Target, the tail fiber assembly protein from Enterobacterales: MKMYKNFNKTDIEALSEKQRELKYNINASYLQDENGDDWYDLQKTFQPDTFKVMFDEKNTVVSIARDASTLFPLNCNIVELDSLPEGAENNGEWIFDGHQVVRGT

Starting nanobody, numbered sequentially along its chain: QVQLVESGGGLVQAGGSLRLSCAASGNISKNHLMGWYRQTPGSQRELVATIAISDSIFAGNTNYVDSVKGRFTISGDNAKNTVYLQMSSLKPEDTAVYYCNLIFPPSPADFALEYWGQGTQVTVSS

All structures and binding effects here are computed estimates that only experiments could confirm.

## Variant 1

Q: Would D110W, A112I and E114T hurt how this binder sticks to the target?

A: Yes, they are predicted to hurt. They make the binder's CDR3 less acidic and more hydrophobic, but neither design settles into a reliable pose, so contacts cannot explain the decline. The starting design remains the reference.

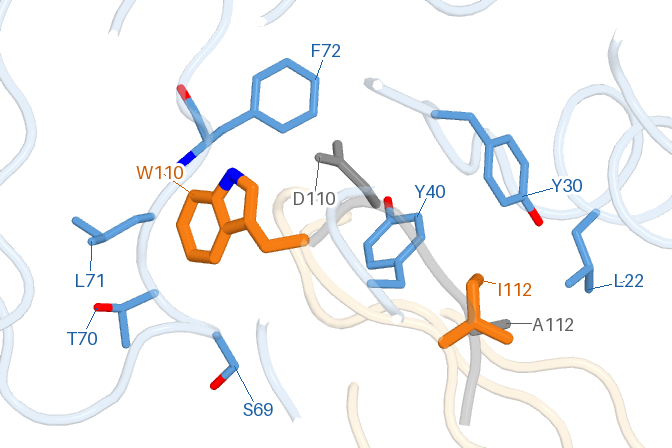
D110W and A112I near target Y30, Y40 and F72, with the old binder overlaid on the new pose, old side chains gray, new ones orange and target residues blue. These views use one predicted model apiece and draw its polar contacts as dashes; only those that persist from model to model count as bonds in the text.

## Variant 2

Q: Describe how the D110P, L113M variant binds compared with the reference.

A: It is predicted to bind more tightly. A credible pose emerges, with binder P110 grazing target Y30 and Y40, and M113 resting on the target's helical I26. Proline removes a charge and restricts the backbone, which may help shape CDR3. This becomes the reference.

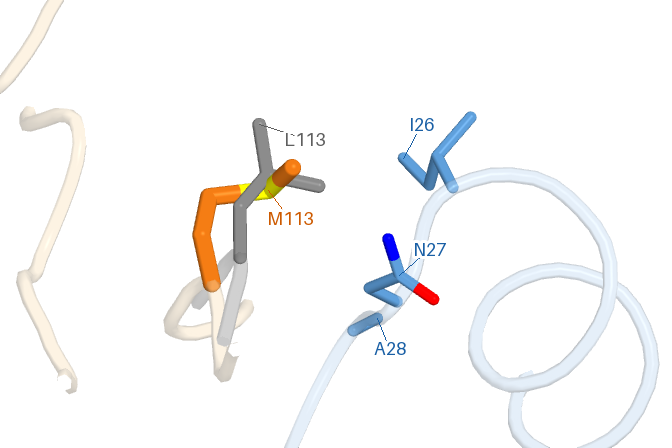
L113M beside target I26, N27 and A28.

## Variant 3

Q: Rate P105I, F111Y and M113L as modifications to binding.

A: Beneficial, by prediction. Binder P105 lay against target T70, whereas I105 reaches L71 and F72, hydrophobic loop residues that suit its branched side chain. Y111 keeps phenylalanine's contacts with target L22, I26, A28 and Y30, and L113 still meets I26.

Binder F58 and S107 lose their packing against target N90 and S69, respectively. The new hydrophobic contact plausibly outweighs this, though no mutation is tested alone. All three carry forward.

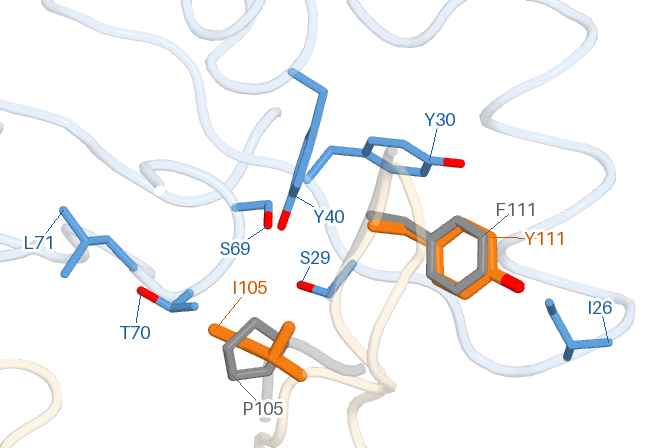
F111Y and P105I near target I26, Y30, T70 and L71.

## Variant 4

Q: What is your best estimate of whether F58N, I103R and L113T strengthen, weaken or preserve binding?

A: They weaken it greatly, by this estimate. In the reference, F58 in CDR2 and I103 in CDR3 both lean on target F72, while L113 covers target I26. Polar or charged replacements probably suit these hydrophobic partners poorly, and no dependable pose survives. The reference stays.

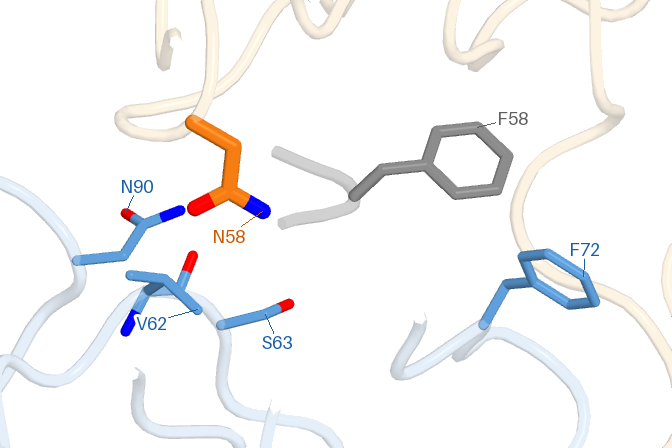
F58N laid onto the earlier pose, near target V62, F72 and N90.

## Variant 5

Q: Relative to the reference, is the I105N, Y115K variant a tighter or looser binder?

A: Much looser, as modelled. Binder N105 trades packing on target L71 and F72 for a hydrogen bond to the target's S69 backbone, and K115 loses tyrosine's contact with target N27. The pose shifts, and the added polar bonding apparently cannot replace the lost packing. Both mutations are dropped.

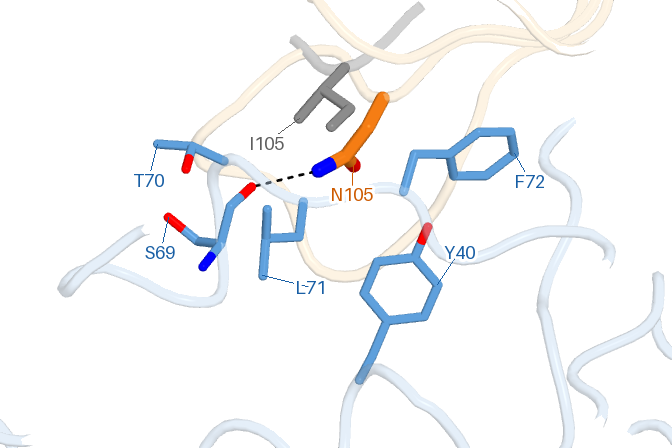
I105N near target S69, L71 and F72.

## Variant 6

Q: Is this binder improved by I103M and E114D?

A: It appears not; predicted binding worsens. Binder M103 keeps target F72 and adds K9. The shorter D114 retains glutamate's salt bridge to target K9 and backbone bond to N27, but stops packing against K9.

Elsewhere, binder S107 regains packing on target S69, while Y115 leaves target N27. These small exchanges identify no clear cause, and the reference is unchanged.

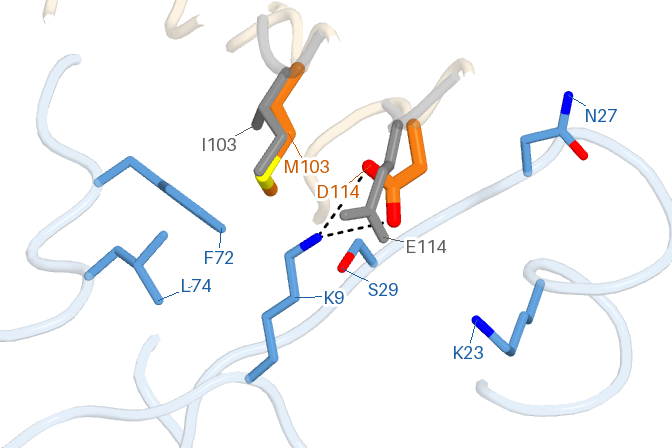
E114D and I103M near target K9, N27 and F72.

## Variant 7

Q: Would A109P and A112V hurt binding?

A: Yes, severely, according to the prediction, which no longer places the binder reliably. Binder A109 only brushed target Y40, but A112 made backbone hydrogen bonds to target S29 and Y40 and touched F72. Valine may crowd that close approach, or proline may distort the loop. Neither is kept.

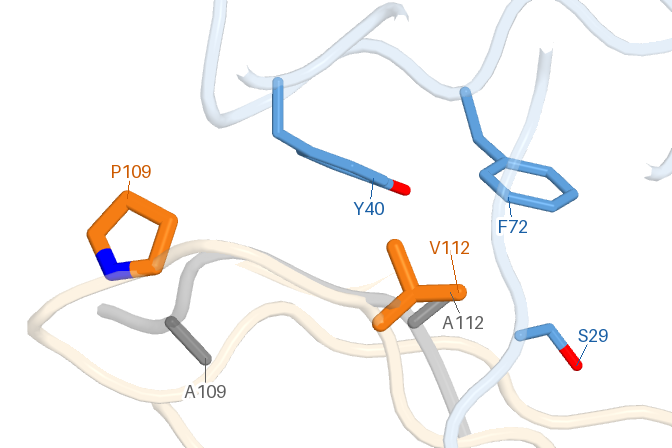
A112V and A109P near target S29, Y40 and F72.

## Variant 8

Q: Describe how the Y111I, L113W variant compares with the reference.

A: It is expected to bind far more weakly and has no trustworthy pose. Binder Y111 spanned target L22, I26, A28 and Y30, with L113 alongside on I26. Both replacements are hydrophobic, which suggests that size and shape matter too. The reference stands.

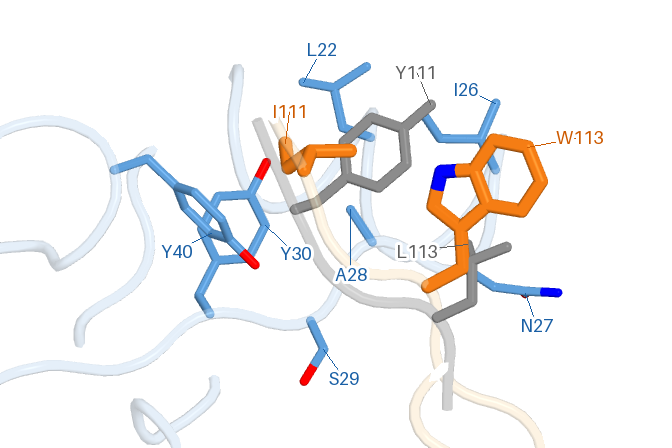
Y111I and L113W near target L22, I26, A28 and Y30.

## Variant 9

Q: Rate F58W, Y111P and Y115N as modifications to binding.

A: Neutral, by prediction. Binder W58 loses target F72, and N115 only skims target N27. P111 gives up target L22 and I26 but keeps A28 and Y30 and adds Y40.

New framework contacts may compensate: binder L47 meets target N75, and K69 forms a salt bridge with target E57, although binder D66 brings a like charge close to it. The reference is retained.

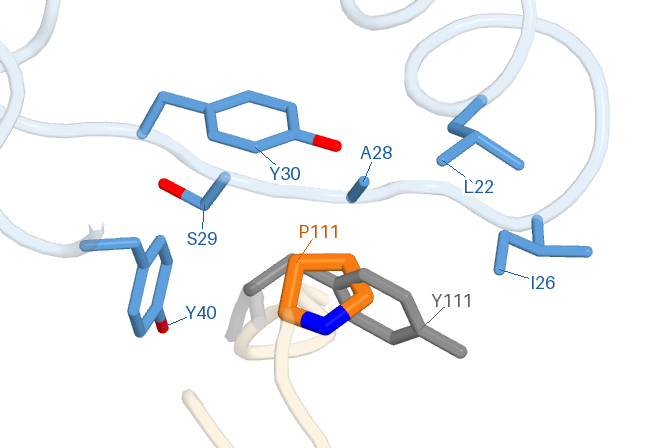
Y111P near target A28, Y30 and Y40.

## Variant 10

Q: Do you estimate that I105M, Y111F and L113N strengthen, weaken or preserve binding?

A: They weaken it sharply, by this estimate, leaving the pose uncertain. Binder F111 was tolerated in variant 2, so suspicion falls more on polar N113 replacing the leucine against target I26, or flexible M105 replacing the isoleucine against target L71 and F72. None carries forward.

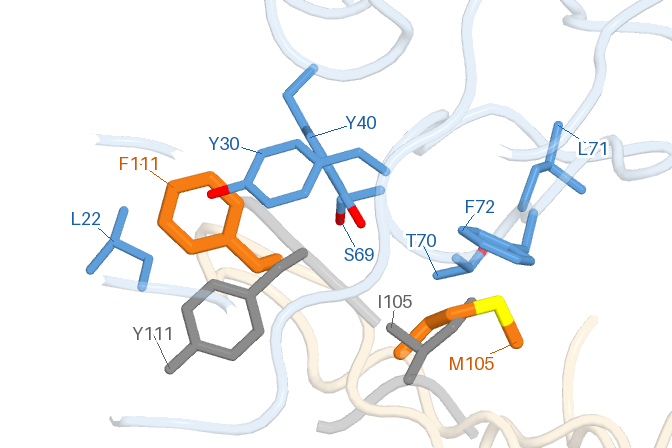
Y111F and I105M near target Y30, L71 and F72.

## Variant 11

Q: Is the I105L, A112I variant tighter or looser than the reference?

A: Far looser, as computed, with no settled pose. Leucine changes the branching of the binder side chain that met target L71 and F72. Isoleucine enlarges A112, whose backbone bonded to target S29 and Y40. As in variant 7, crowding at 112 is plausible but unproven. The reference holds.

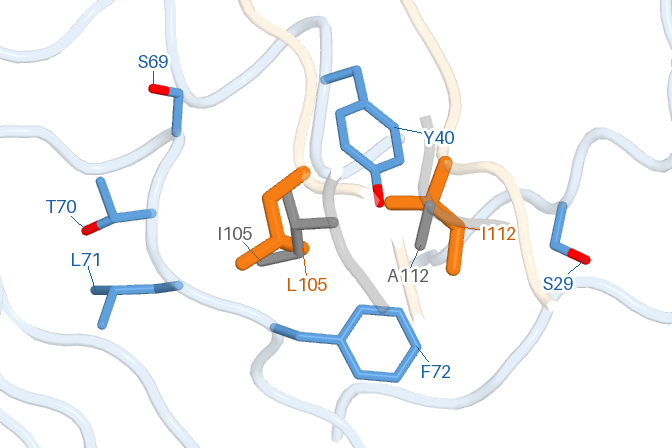
A112I and I105L near target S29, Y40, L71 and F72.

## Variant 12

Q: Is this binder improved by N31F and F58Q?

A: It appears so, in the model. Binder position 31, in CDR1, makes no lasting contact either way. Position 58 leaves target F72, and as glutamine pairs its backbone with that of target V62 while lying against N90 and N91. An amide plausibly suits that polar loop, though an indirect effect of F31 remains possible.

Binder L33, N61 and S107 also gain packing on target L74, V62 and S69, respectively, while Y115 loses target N27. This becomes the reference.

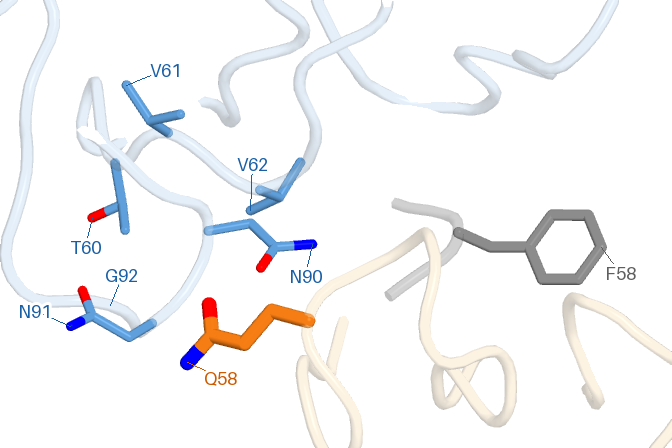
F58Q near target V62, N90 and N91, with the old binder overlaid on the new pose.

## Variant 13

Q: Would I57P and P108G hurt binding?

A: No, the prediction shows no real effect. Where binder I57 and P108 made only glancing contact, P57 forms backbone hydrogen bonds to target S63 and N90 and touches L71, and G108 bonds to target S69. Q58 gains contacts too.

However, binder L33 loses target L74, and S107 stops packing on target S69 and T70. Gains and losses seem to cancel, and the reference stays.

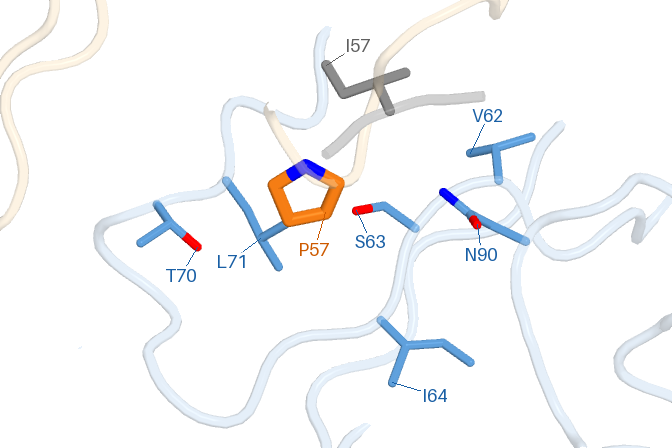
I57P near target S63, L71 and N90.

## Variant 14

Q: Describe how the I57P, S107P, E114D variant binds compared with the reference.

A: It is predicted to bind much more weakly. Binder P57 makes no stable contact this time, and D114 keeps glutamate's polar bonds but not its packing on target K9. P107, lacking a hydroxyl, loses serine's hydrogen bond to target S69 and its packing on S69 and T70. Binder I105 also leaves T70. Detachment from this short target helix may explain the drop, and the variant is discarded.

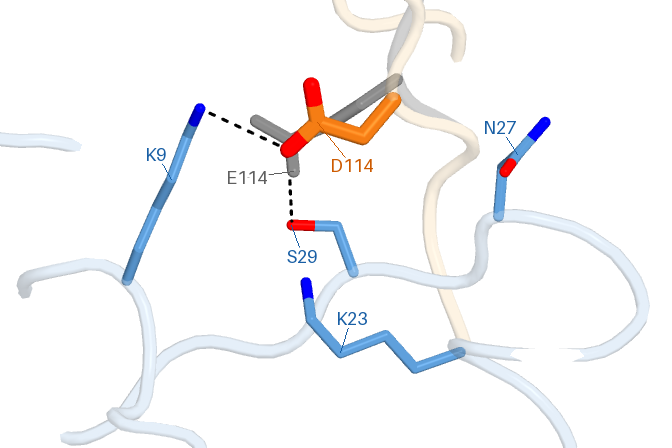
E114D near target K9, N27 and S29.

## Variant 15

Q: Rate I57L and Y111N as modifications to binding.

A: Very harmful, by prediction. Binder position 57 remains marginal, brushing target N90. N111 touches target A28 and Y40 but gives up L22, I26 and Y30, a patch that probably prefers a nonpolar partner. Binder I105 also loses target F72, and S107 loses target S69. The reference is unchanged.

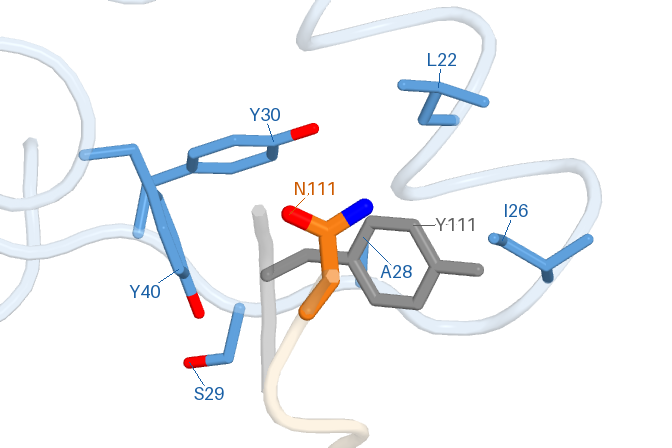
Y111N near target L22, I26, A28, Y30 and Y40.

## Variant 16

Q: What is your estimate of whether I57P, F104L and E114D strengthen, weaken or preserve binding?

A: They preserve it, by this estimate. Neither P57 nor L104 holds a target contact, and D114 keeps its bonds to target K9, N27 and S29. Binder L33 moves from target L74 to F72, amid other small exchanges.

Variant 14 shares I57P and E114D, so its decline points toward S107P, unless F104L compensates here. The reference stays.

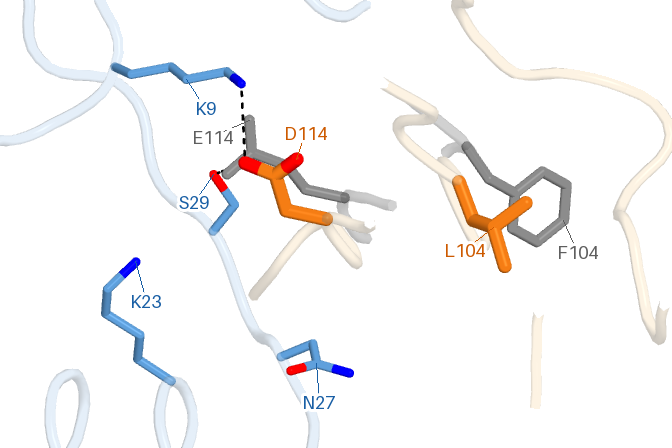
E114D and F104L near target K9, N27 and S29.

## Variant 17

Q: Relative to the reference, is the L33I, S107P variant tighter or looser?

A: Looser, as modelled. Binder position 33 swaps one hydrophobic partner for another, target L74 for F72. P107 again loses serine's hold on target S69 and T70, strengthening the inference that this small polar residue is useful. Neither mutation is adopted.

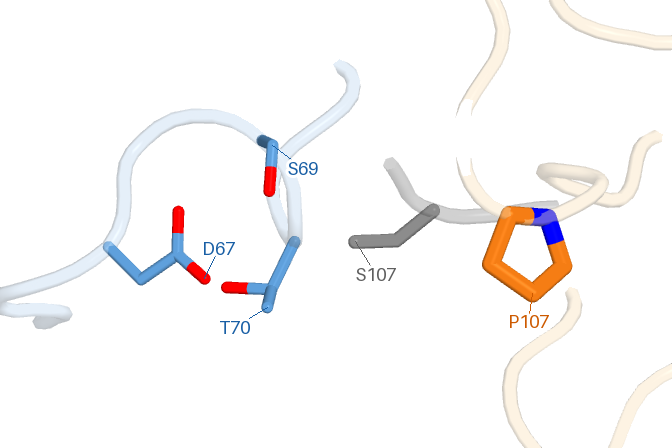
S107P near target D67, S69 and T70.

## Variant 18

Q: Is this binder improved by S56H and P110L?

A: It appears not; predicted binding worsens greatly. Binder H56 loses the backbone hydrogen bonds that S56 made to target S63 and N90. P110 sat against target Y40, whereas L110 only grazes Y30 and Y40.

Binder L33, Y37 and I105 also lose target L74, K9 and F72, respectively, suggesting that added bulk or a looser loop disturbs the wider fit. The reference stands.

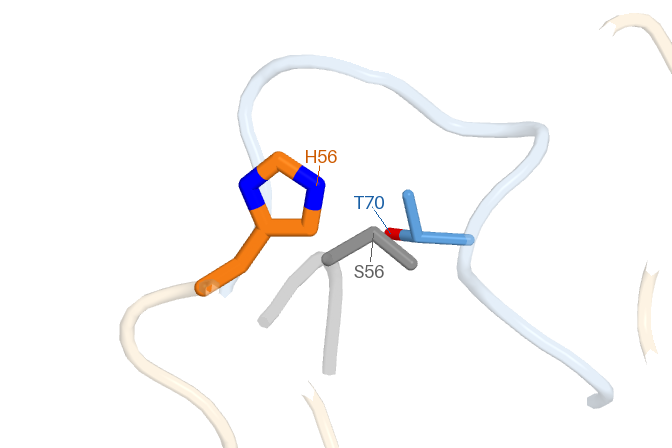
S56H near target T70, with the old binder overlaid on the new pose.

## Variant 19

Q: Would P110L, Y111T and L113G hurt binding?

A: Yes, they are predicted to hurt badly, and no reliable pose remains. They remove the binder's proline against target Y40, its aromatic ring across target L22, I26, A28 and Y30, and its leucine on target I26. A more flexible CDR3 with less hydrophobic cover is the likely cause. The reference is kept.

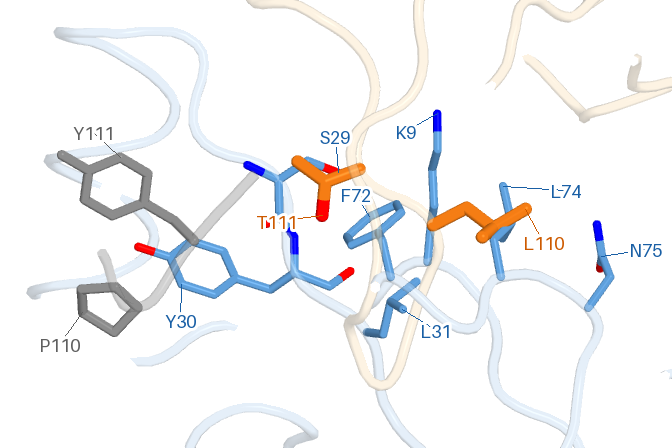
Y111T and P110L laid onto the earlier pose, near target Y30, F72 and L74.

## What the predictions favor

The best design is variant 12, carrying N31F, F58Q, P105I, D110P and F111Y: QVQLVESGGGLVQAGGSLRLSCAASGNISKFHLMGWYRQTPGSQRELVATIAISDSIQAGNTNYVDSVKGRFTISGDNAKNTVYLQMSSLKPEDTAVYYCNLIFIPSPAPYALEYWGQGTQVTVSS

It is predicted to bind far better than the start, with moderate confidence in its interface.

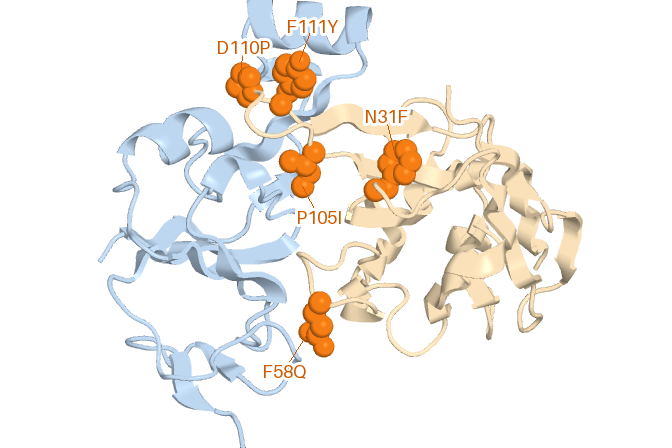
The final complex, with the target pale blue, the binder pale orange and side chains that differ from the start as orange spheres.

CDR3 carries most of the modelled interface. The predictions favor proline at binder 110 against target Y40, an aromatic ring at 111 over target L22, I26, A28 and Y30, and leucine or methionine at 113 on target I26. Proline at 111 is tolerated in one combination. Alanine at 112 accompanies close backbone bonding to target S29 and Y40, and isoleucines at 103 and 105 cover target F72.

Around that core, the favored contacts are mostly polar. An acidic residue at binder 114 pairs with target K9, which also hydrogen-bonds to binder Y37 and N101. Binder S107 holds target S69, while S56 and Q58 use their backbones to engage the target's V62–S63 strand.

Because mutations come in groups, individual verdicts remain inferences. The predictions argue against enlarging binder 112, replacing P110 with leucine or S56 with histidine, putting proline at 107, placing glycine or tryptophan at 113, and introducing small polar or charged side chains at 103, 105, 111 or 113.